# Exploring an Antibody Interface with a Helix-Turn-Helix Regulator

Our target was a helix-turn-helix transcriptional regulator from Thioalkalivibrio, or possibly one domain of it: MPDNVQDPVYLSERDIARRYGVHPKTPWYWLKSSDFPEPVRLGPRCTRWRLEDLQAWEARRAGGTE

Our starting binder was an antibody Fv: VH: EVQLVESGGGLVQPGGSLRLSCAASGFIFSSYHIHWVRQAPGKGLEWVAVVFPSNGKANYADSVKGRFTISADTSKNTAYLQMNSLRAEDTAVYYCSRDQFLHPFILDYWGQGTLVTVSS VL: DIQMTQSPSSLSASVGDRVTITCRASQDDDIDSAWYQQKPGKAPKLLIYSADKLQSGVPSRFSGSRSGTDFTLTISSLQPEDFATYYCQQIDLDRITSTFGQGTKVEIK

Predicted structure:
């Protein structure tokens, strides 16, 4: 089982901007405007998205566009 | 093909109300955001409002806040603009538009518009 | 809201001319932008998004650029079908709002 119970991968807003080719403010806008996954707060000023949540969201989007 | 068709425009007196409809097809309605943009005769474009069909939330230009309500009915693939307390300066062609989800507010598809005339 | 100042308000040019239209935003922050073409009696058409990216199906003679708060649309060699009015757009994701410039009417001599 690949990636079963290994350390999860966390992405910052900057990582998301690079991943999707969008502005760094876009993930926060998507939280307000879509079913974009909620981030986890790892500490003050340390908010991250789980990669697996992003991949699940990507799969849902692929079925809903074009 | 992506299509947006506006309807509901007409002549209305100041202080009156009117509801516009935007029927959408050719895309998954809840996966995109729907905007209204208006253009007064001989004037430029003015962004009016956005609705997020997935959650029903919306936002408005200051010029229409408190008077206009944008909404979406995902079961009918239709967005609405309820316009109340209409004024002469609301006279315009009203366009319905879809944004590019990856580039919010970038309006890649537009309807042909519906004319609203506010006059005594 | 971000204020947009578009210039010129109109211009006349000949086929083959290089045409430049400028918009200036009132604030220098992280905003997105686009350019639209509108022909009489028609809805606007997206030309440029994200300041410099060409929309699919738009001829390569159209280009966009940004320097700080200044946004520029360029038509490298004006064609007869480019007679239209052009609008810039600014986007503010924090306020969830957008503003268009006043428009530039391009007339072919």
């Amino acid at each position: 089982m690949p990636d079963n119970v290994q350390d999860p991968v966390y992405l910052s807003e900057r990582d998301i901007a690079r991943r999707y080719g969008v502005h760094p403010k876009t993930p926060w806008y998507w939280l307000k405007s879509s079913d974009f996954p909620e981030p986890v707060r790892l500490g003050p000023r340390c908010t991250r998205w789980r990669l697996e949540d992003l991949q699940a969201w990507e799969a849902r989007r692929a079925g809903g566009t074009e | 093909e992506v299509q947006l068709v506006e309807s509901g425009g007409g002549l209305v007196q100041p202080g009156g109300s009117l509801r516009l409809s935007c029927a959408a097809s050719g895309f998954i309605f809840s996966s995109y955001h729907i905007h209204w943009v208006r253009q007064a005769p001989g004037k430029g474009l003015e962004w009016v409002a956005v609705v997020f069909p997935s959650n029903g939330k919306a936002n408005y230009a200051d010029s229409v806040k408190g008077r206009f309500t944008i909404s979406a009915d995902t079961s009918k693939n239709t967005a609405y603009l309820q316009m109340n307390s209409l004024r002469a300066e609301d006279t315009a062609v009203y366009y319905c538009s879809r944004d590019q989800f990856l580039h919010p507010f970038i309006l890649d598809y537009w309807g042909q518009g519906t004319l609203v005339t506010v006059s005594s | 809201d971000i204020q947009m100042t578009q210039s010129p308000s109109s211009l006349s040019a000949s086929v083959g001319d290089r045409v430049t239209i400028t918009c200036r935003a009132s604030q220098d922050d992280d905003i997105d932008s686009a350019w639209y073409q509108q022909k009489p009696g028609k809805a606007p058409k997206l030309l440029i998004y994200s300041a410099d990216k060409l929309q699919s199906g738009v001829p390569s003679r159209f280009s966009g650029s940004r320097s700080g708060t200044d946004f520029t649309l360029t038509i490298s060699s004006l064609q007869p079908e480019d007679f239209a009015t052009y609008y810039c757009q600014q986007i503010d994701l924090d306020r969830i709002t957008s503003t268009f410039g006043q428009g530039t009417k391009v007339e072919i001599k």

The site centered on a helical stretch of the target containing Lys25, Thr26, Tyr29, Trp30, Lys32 and Ser33, with Trp57 and Arg61 contributing from another helix. At the start, the antibody's heavy chain (HC) reached Trp30, Ser33 and Arg61, its light chain (LC) reached Lys25, and both gathered around Tyr29.

Every structure and binding effect here came from a prediction model, and none was measured. Antibody residues carry HC or LC and are numbered sequentially along each chain; residues without a chain label are the target's. Each trial was compared with the best design so far, which I'll call the template.

## Trial 1

We began with HC His33 to Asn, HC Asn55 to Asp, HC Pro104 to Met and LC Leu93 to Phe. If I had to sum up the prediction briefly, it would be "far worse," so the starting design remained the template.

HC His33, HC Pro104 and LC Leu93 had all rested against Tyr29, while HC His33 and HC Asn55 had hydrogen-bonded to the backbones of Ser33 and Lys32, respectively. The variant could not be placed reliably on the target. Reshaping so much of the surface around one tyrosine may have spoiled the fit, but I couldn't single out a mutation.

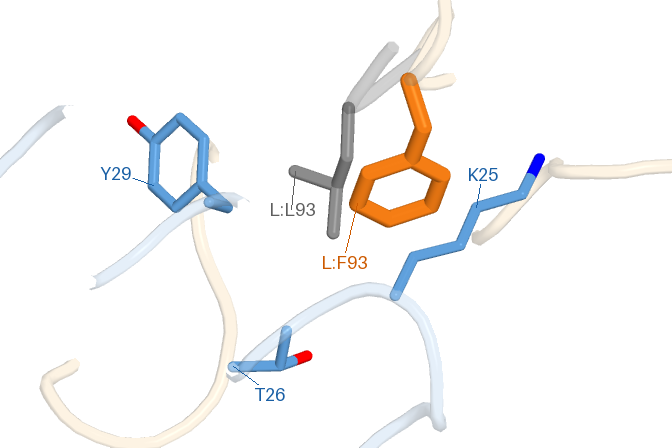
LC Leu93 to Phe, overlaid on the earlier design's pose near Lys25, Thr26 and Tyr29, with the old side chain gray, the new one orange and target residues blue. In every panel, a dashed line is a polar contact in that particular model; a bond that most other predictions lack is treated as absent in the text.

## Trial 2

Next came HC Phe52 to Glu on its own. Predicted binding deteriorated sharply, and the mutation was dropped.

The phenylalanine, in the second HC loop, had lain across Tyr29, Lys32 and Ser33. Glutamate touched only Ser33 and formed no salt bridge with Lys32. Its neighbors HC Ser54 and HC Asn55 also lost their hydrogen bonds to the target backbone, although HC His33 gained one to Tyr29. My reading was that the broad ring had seated this loop, and a flexible, charged side chain could not replace it.

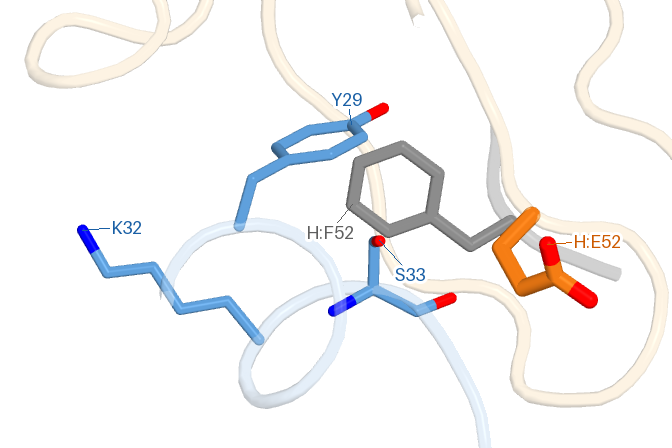
HC Phe52 to Glu beside Tyr29, Lys32 and Ser33.

## Trial 3

This trial combined HC Ile28 to Thr, HC His33 to Asn, HC Phe101 to Pro and LC Ile96 to Pro. The predicted verdict was strongly detrimental, and the template stood.

No trustworthy pose emerged. HC Phe101 had nestled among Trp30, Ser34, Trp57 and Arg61, with its backbone hydrogen-bonded to Trp30. Proline has little reach, lacks a backbone NH and restricts loop shape, which made it a plausible suspect. But the other mutations also altered residues that had touched Gly64, Tyr29 and Ser33, so the cause stayed open.

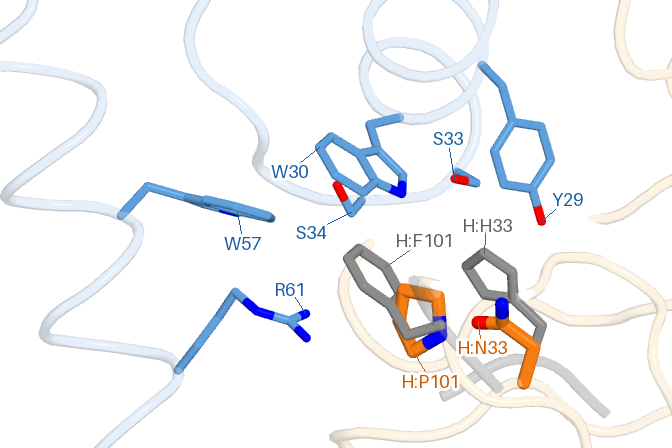
HC Phe101 to Pro and HC His33 to Asn, with Tyr29, Trp30, Ser33, Trp57 and Arg61.

## Trial 4

Here the mutations were HC Ile28 to Arg, HC Tyr32 to Glu, HC Ser54 to Lys and HC Phe101 to Met. Together they strengthened predicted binding, and this variant became the template.

HC Glu32 replaced the tyrosine's contact with Thr65 by a salt bridge to Arg61. HC Arg28 kept the contact with Gly64 and added a hydrogen bond to the Arg61 backbone. HC Lys54 gave up the serine's bond to the Ser33 backbone and lay along Ser34 and Asp35. HC Met101, flexible and hydrophobic, preserved the phenylalanine's contacts. Better charge matching was an attractive explanation, but the credit belonged to the group.

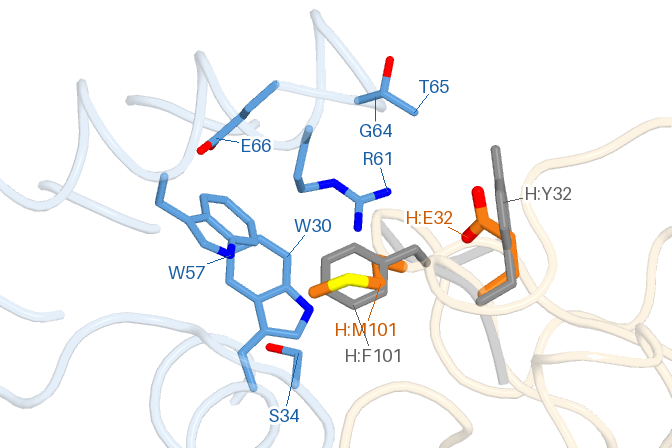
HC Phe101 to Met and HC Tyr32 to Glu, with Trp30, Trp57, Arg61 and Thr65.

## Trial 5

We then had HC Arg28 to Thr, HC Asn55 to Asp, HC Lys57 to Glu and LC Ile96 to Gln. According to the prediction, these made the binder much worse at holding the target, and none was kept.

Without a dependable pose, I could only consider what had been replaced. HC Arg28 had reached the Arg61 backbone, and LC Ile96 had offered a nonpolar surface to Tyr29 and Lys32. HC Asn55 had bonded to the Lys32 backbone, with HC Lys57 just grazing that residue. Acids near a lysine might sound appealing, but aspartate cannot normally donate a hydrogen bond as asparagine does, and Asp35 lay nearby.

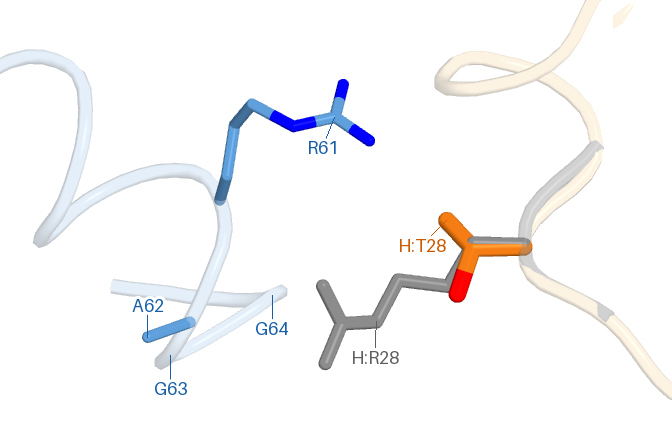
HC Arg28 to Thr, overlaid on the earlier design's pose near Arg61, Ala62, Gly63 and Gly64.

## Trial 6

This variant carried HC Ser31 to Gly, HC Lys54 to Glu, HC Asn55 to Gln and HC Leu102 to Ile. In a word, the prediction was "worse," and the template was unchanged.

HC Glu54 put a negative charge near Asp35, where the lysine had been, probably causing repulsion. HC Gln55 bonded to the backbone of Ser34 instead of Lys32. Farther along, HC Arg28 lost its hydrogen bond and sat close to the positive charge of Arg61. HC Gly31 retained the backbone bond to Arg61, and HC Ile102 extended its contacts from Trp30 to Tyr20 and Val22, but the combination still fell short.

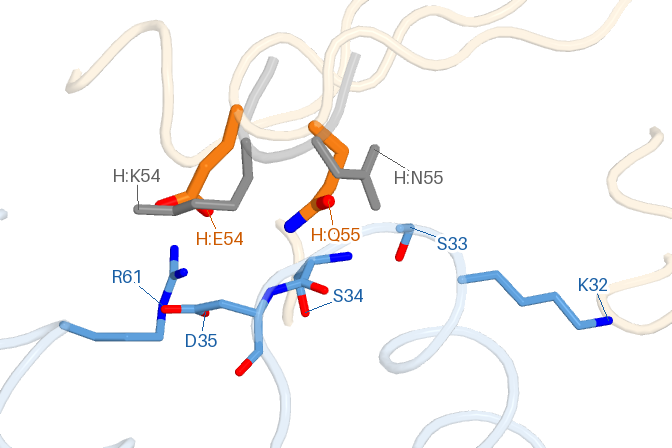
HC Asn55 to Gln and HC Lys54 to Glu, with Lys32, Ser33, Ser34 and Asp35.

## Trial 7

After the single mutation HC Leu102 to Phe, modelled binding remained comparable, so the leucine stayed.

Leucine, in the third HC loop, had touched Trp30. The larger ring also reached Tyr20, Trp57 and Arg61, while the neighboring HC Met101 lost contact with Ser34. This aromatic patch apparently had room for more bulk, although the wider contact brought no clear benefit.

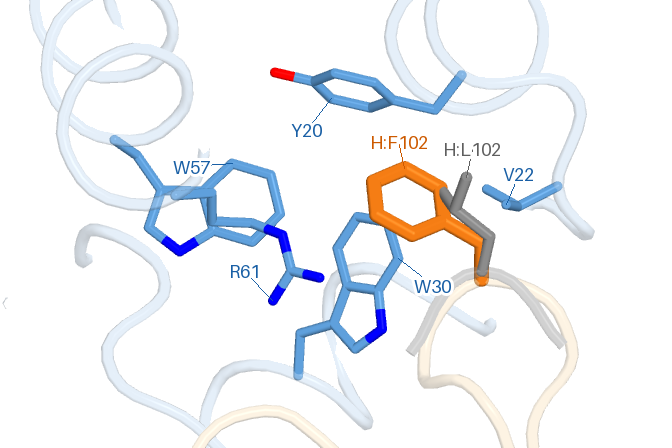
HC Leu102 to Phe among Tyr20, Val22, Trp30, Trp57 and Arg61.

## Trial 8

Now consider HC Asn55 to Asp, HC Phe105 to Asp, LC Asp30 to Glu and LC Ile96 to Leu. The computed verdict was severely detrimental, and the set was discarded.

The model found no convincing arrangement for the complex. HC Phe105 and LC Ile96 had both leaned on Tyr29, and LC Asp30 had contacted His23. Replacing an aromatic partner of Tyr29 with a small acid could have cost packing and left a charge poorly solvated. Aspartate at HC 55 had also appeared in trials 1 and 5, but never alone, so it remained only a suspect.

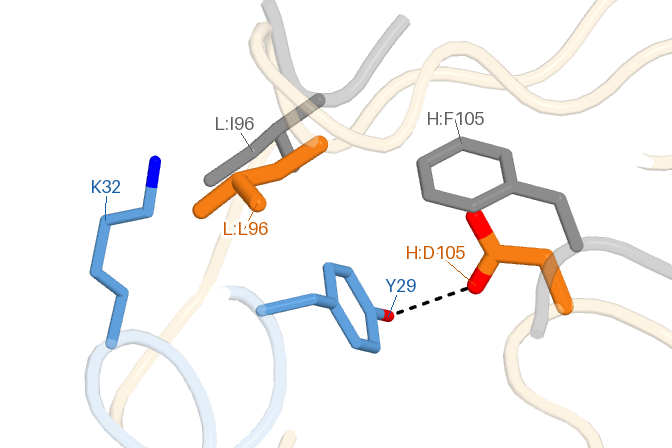
LC Ile96 to Leu and HC Phe105 to Asp beside Tyr29 and Lys32.

## Trial 9

HC Asn55 to His, with nothing else changed, weakened predicted binding, and the asparagine was retained.

Histidine exchanged the hydrogen bond to the Lys32 backbone for one to the Ser34 backbone and settled against Ser33 and Ser34, much as glutamine had. HC Lys54 lost its contact with Ser34, while HC Pro104 picked up Thr26. Perhaps a compact, neutral amide fitted this stretch of backbone best, though the contacts alone did not explain the decline.

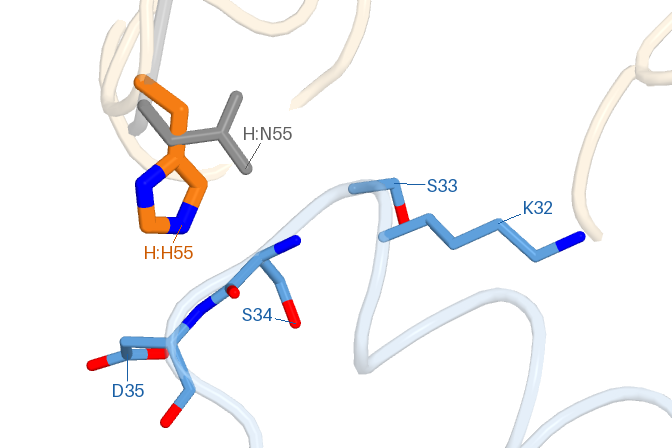
HC Asn55 to His beside Lys32, Ser33, Ser34 and Asp35.

## Trial 10

We moved to LC Asp30 to Arg. According to the prediction, it made the binder no better or worse at holding the target, and it was not adopted.

This residue in the first LC loop kept its backbone hydrogen bond to His23 but no longer nestled against it. A backbone interaction can survive even a charge reversal, and the side chain here seemed to matter little.

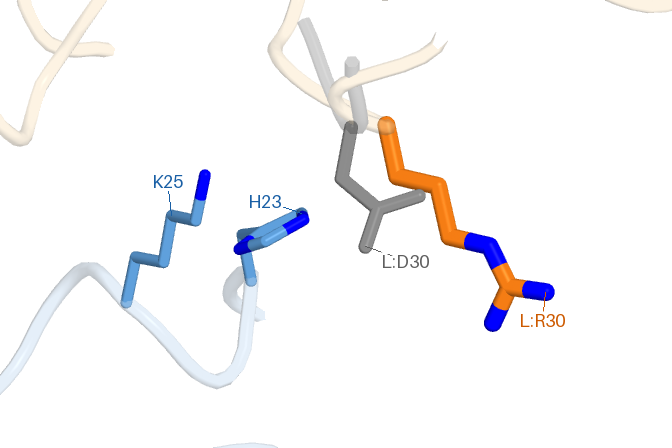
LC Asp30 to Arg near His23 and Lys25.

## Trial 11

If I had to sum up the prediction for HC His33 to Tyr in a word, it would be "better." This variant became the template.

Histidine had contacted Tyr29 and hydrogen-bonded to both it and the Ser33 backbone. Tyrosine spanned Tyr29, Ser33 and Ser34, with a hydrogen bond to Ser33. The neighbors adjusted too: HC Phe52 left Tyr29, Lys32 and Ser33 for Ser34 and Asp35, and HC Lys54 formed a salt bridge with Asp35. I inferred that the longer aromatic side chain covered this surface better and helped the adjacent loop settle.

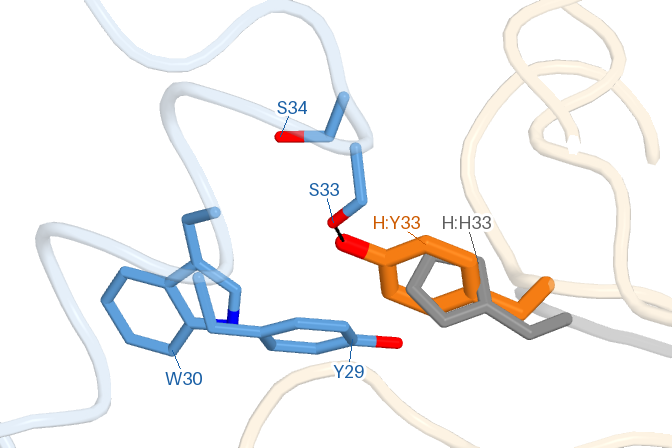
HC His33 to Tyr, with Tyr29, Trp30, Ser33 and Ser34.

## Trial 12

After LC Asp32 to Tyr, predicted binding improved, and the mutation joined the template.

The aspartate had made no consistent contact with the target. Tyrosine lay against His23 and hydrogen-bonded to both the His23 backbone and Thr26. A ring with a polar tip probably suited this edge of the site because it could bridge the gap and supply packing along with hydrogen bonding.

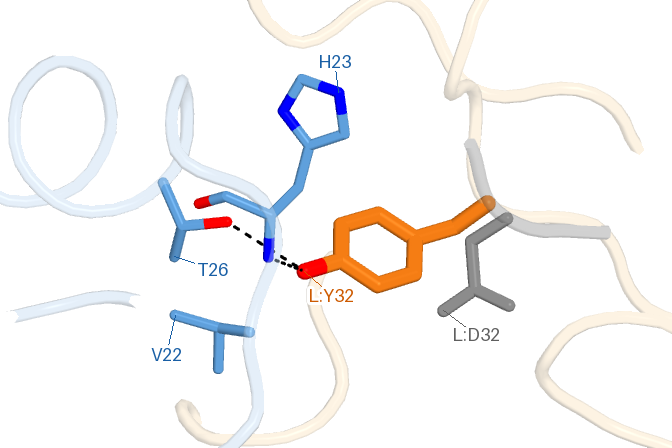
LC Asp32 to Tyr beside Val22, His23 and Thr26.

## Trial 13

The next set was HC Asp99 to Tyr, HC Met101 to Asn, LC Tyr32 to Arg and LC Leu93 to Ile. Its predicted verdict was heavily detrimental, and we kept the template.

The variant's position on the target was too uncertain to read. Asparagine put a short polar group where methionine had fitted against Trp30, Trp57 and Arg61, and arginine removed the ring beside His23. Near Tyr29, a bulky tyrosine replaced an aspartate that had only brushed the target, and the leucine gave way to its isomer. Lost packing was a reasonable guess, but the effects could not be separated.

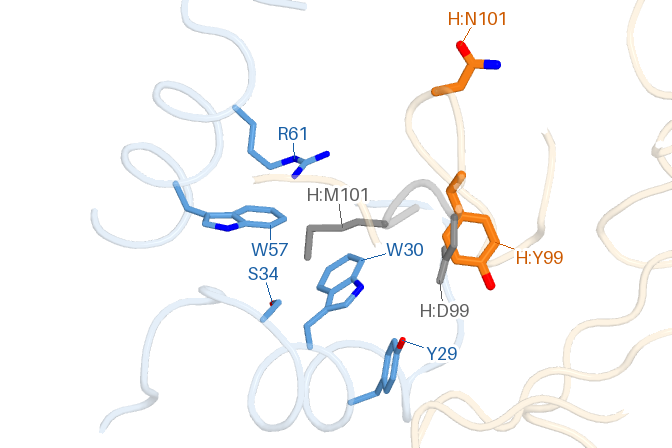
HC Met101 to Asn and HC Asp99 to Tyr, overlaid on the earlier design's pose near Tyr29, Trp30, Trp57 and Arg61.

## Trial 14

Here we had HC Ser31 to Ala, HC Tyr33 to Leu, HC Phe52 to Tyr and LC Asp30 to Glu. The combination weakened modelled binding and was not carried forward.

HC Leu33 only skimmed Tyr29 and Ser33, losing the tyrosine's close fit and hydrogen bond. HC Tyr52 kept its contacts with Ser34 and Asp35 and added a hydrogen bond to Asp35. HC Ala31 preserved the backbone bond to Arg61, and LC 30 had no lasting contact before or after. Given trial 11, the loss at HC 33 seemed the likeliest cause, though it was not isolated.

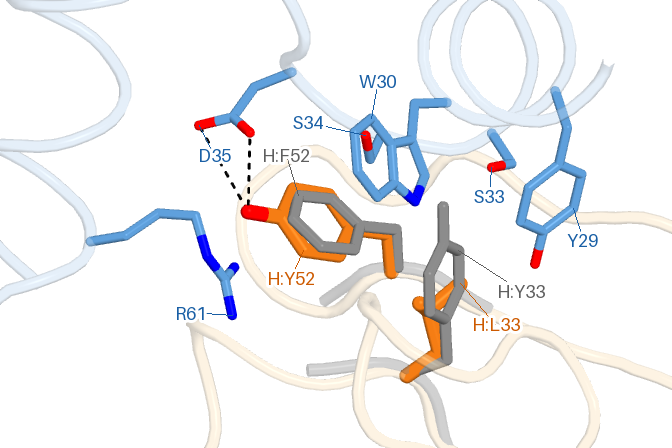
HC Phe52 to Tyr and HC Tyr33 to Leu, with Tyr29, Ser33, Ser34 and Asp35.

## Trial 15

According to the prediction, LC Leu93 to Ile alone left the binder about as good at holding the target, so the template kept its leucine.

Isoleucine maintained the contact with Tyr29 and also touched Lys25 and Thr26. Either branched hydrophobic side chain seemed adequate, which suggested that this mutation had not driven the decline in trial 13.

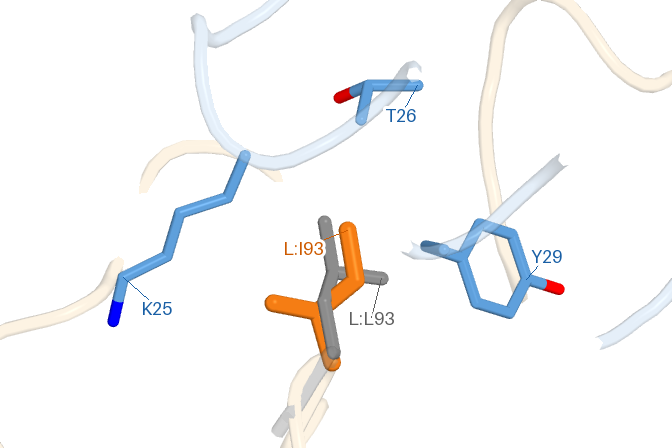
LC Leu93 to Ile beside Lys25, Thr26 and Tyr29.

## The resulting design

The best design overall came from trial 12: VH: EVQLVESGGGLVQPGGSLRLSCAASGFRFSSEYIHWVRQAPGKGLEWVAVVFPKNGKANYADSVKGRFTISADTSKNTAYLQMNSLRAEDTAVYYCSRDQMLHPFILDYWGQGTLVTVSS VL: DIQMTQSPSSLSASVGDRVTITCRASQDDDIYSAWYQQKPGKAPKLLIYSADKLQSGVPSRFSGSRSGTDFTLTISSLQPEDFATYYCQQIDLDRITSTFGQGTKVEIK

It carried HC Ile28 to Arg, HC Tyr32 to Glu, HC His33 to Tyr, HC Ser54 to Lys, HC Phe101 to Met and LC Asp32 to Tyr. It was predicted to bind far better than the starting antibody, and the model was confident about its interface.

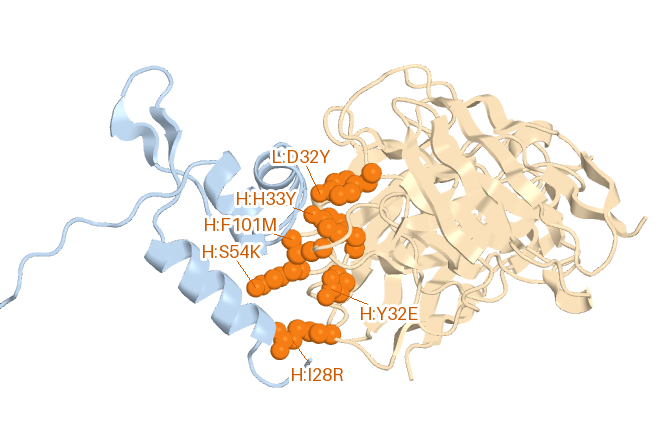
The whole final complex, with the target pale blue, the binder pale orange and side chains that differ from the start shown as orange spheres.

## What this target wants

The predictions favored a hydrophobic center. Tyr29 was surrounded by HC Tyr33, HC Pro104, HC Phe105, LC Leu93 and LC Ile96. HC Met101 covered Trp30, Trp57 and Arg61, with HC Leu102 also against Trp30. Phenylalanine at HC 102 and isoleucine at LC 93 were tolerated without a clear gain.

The best individual evidence supported tyrosine at HC 33, facing Ser33 and Ser34, and at LC 32, facing His23 and Thr26. Single mutations also favored phenylalanine over glutamate at HC 52 and asparagine over histidine at HC 55.

Around the rim, the favored design paired opposite charges: HC Glu32 with Arg61, HC Lys54 with Asp35, and LC Asp29 and LC Asp94 with Lys25. HC Arg28 bonded to the backbones of Arg60 and Arg61. None of these contributions was tested alone.

The clearest thing to avoid, by these predictions, was replacing the ring at HC 52 with an acid. More tentatively, since the evidence came from combinations, they argued against acids at HC 54, 55 and 105, proline or asparagine at HC 101, and smaller side chains at HC 33.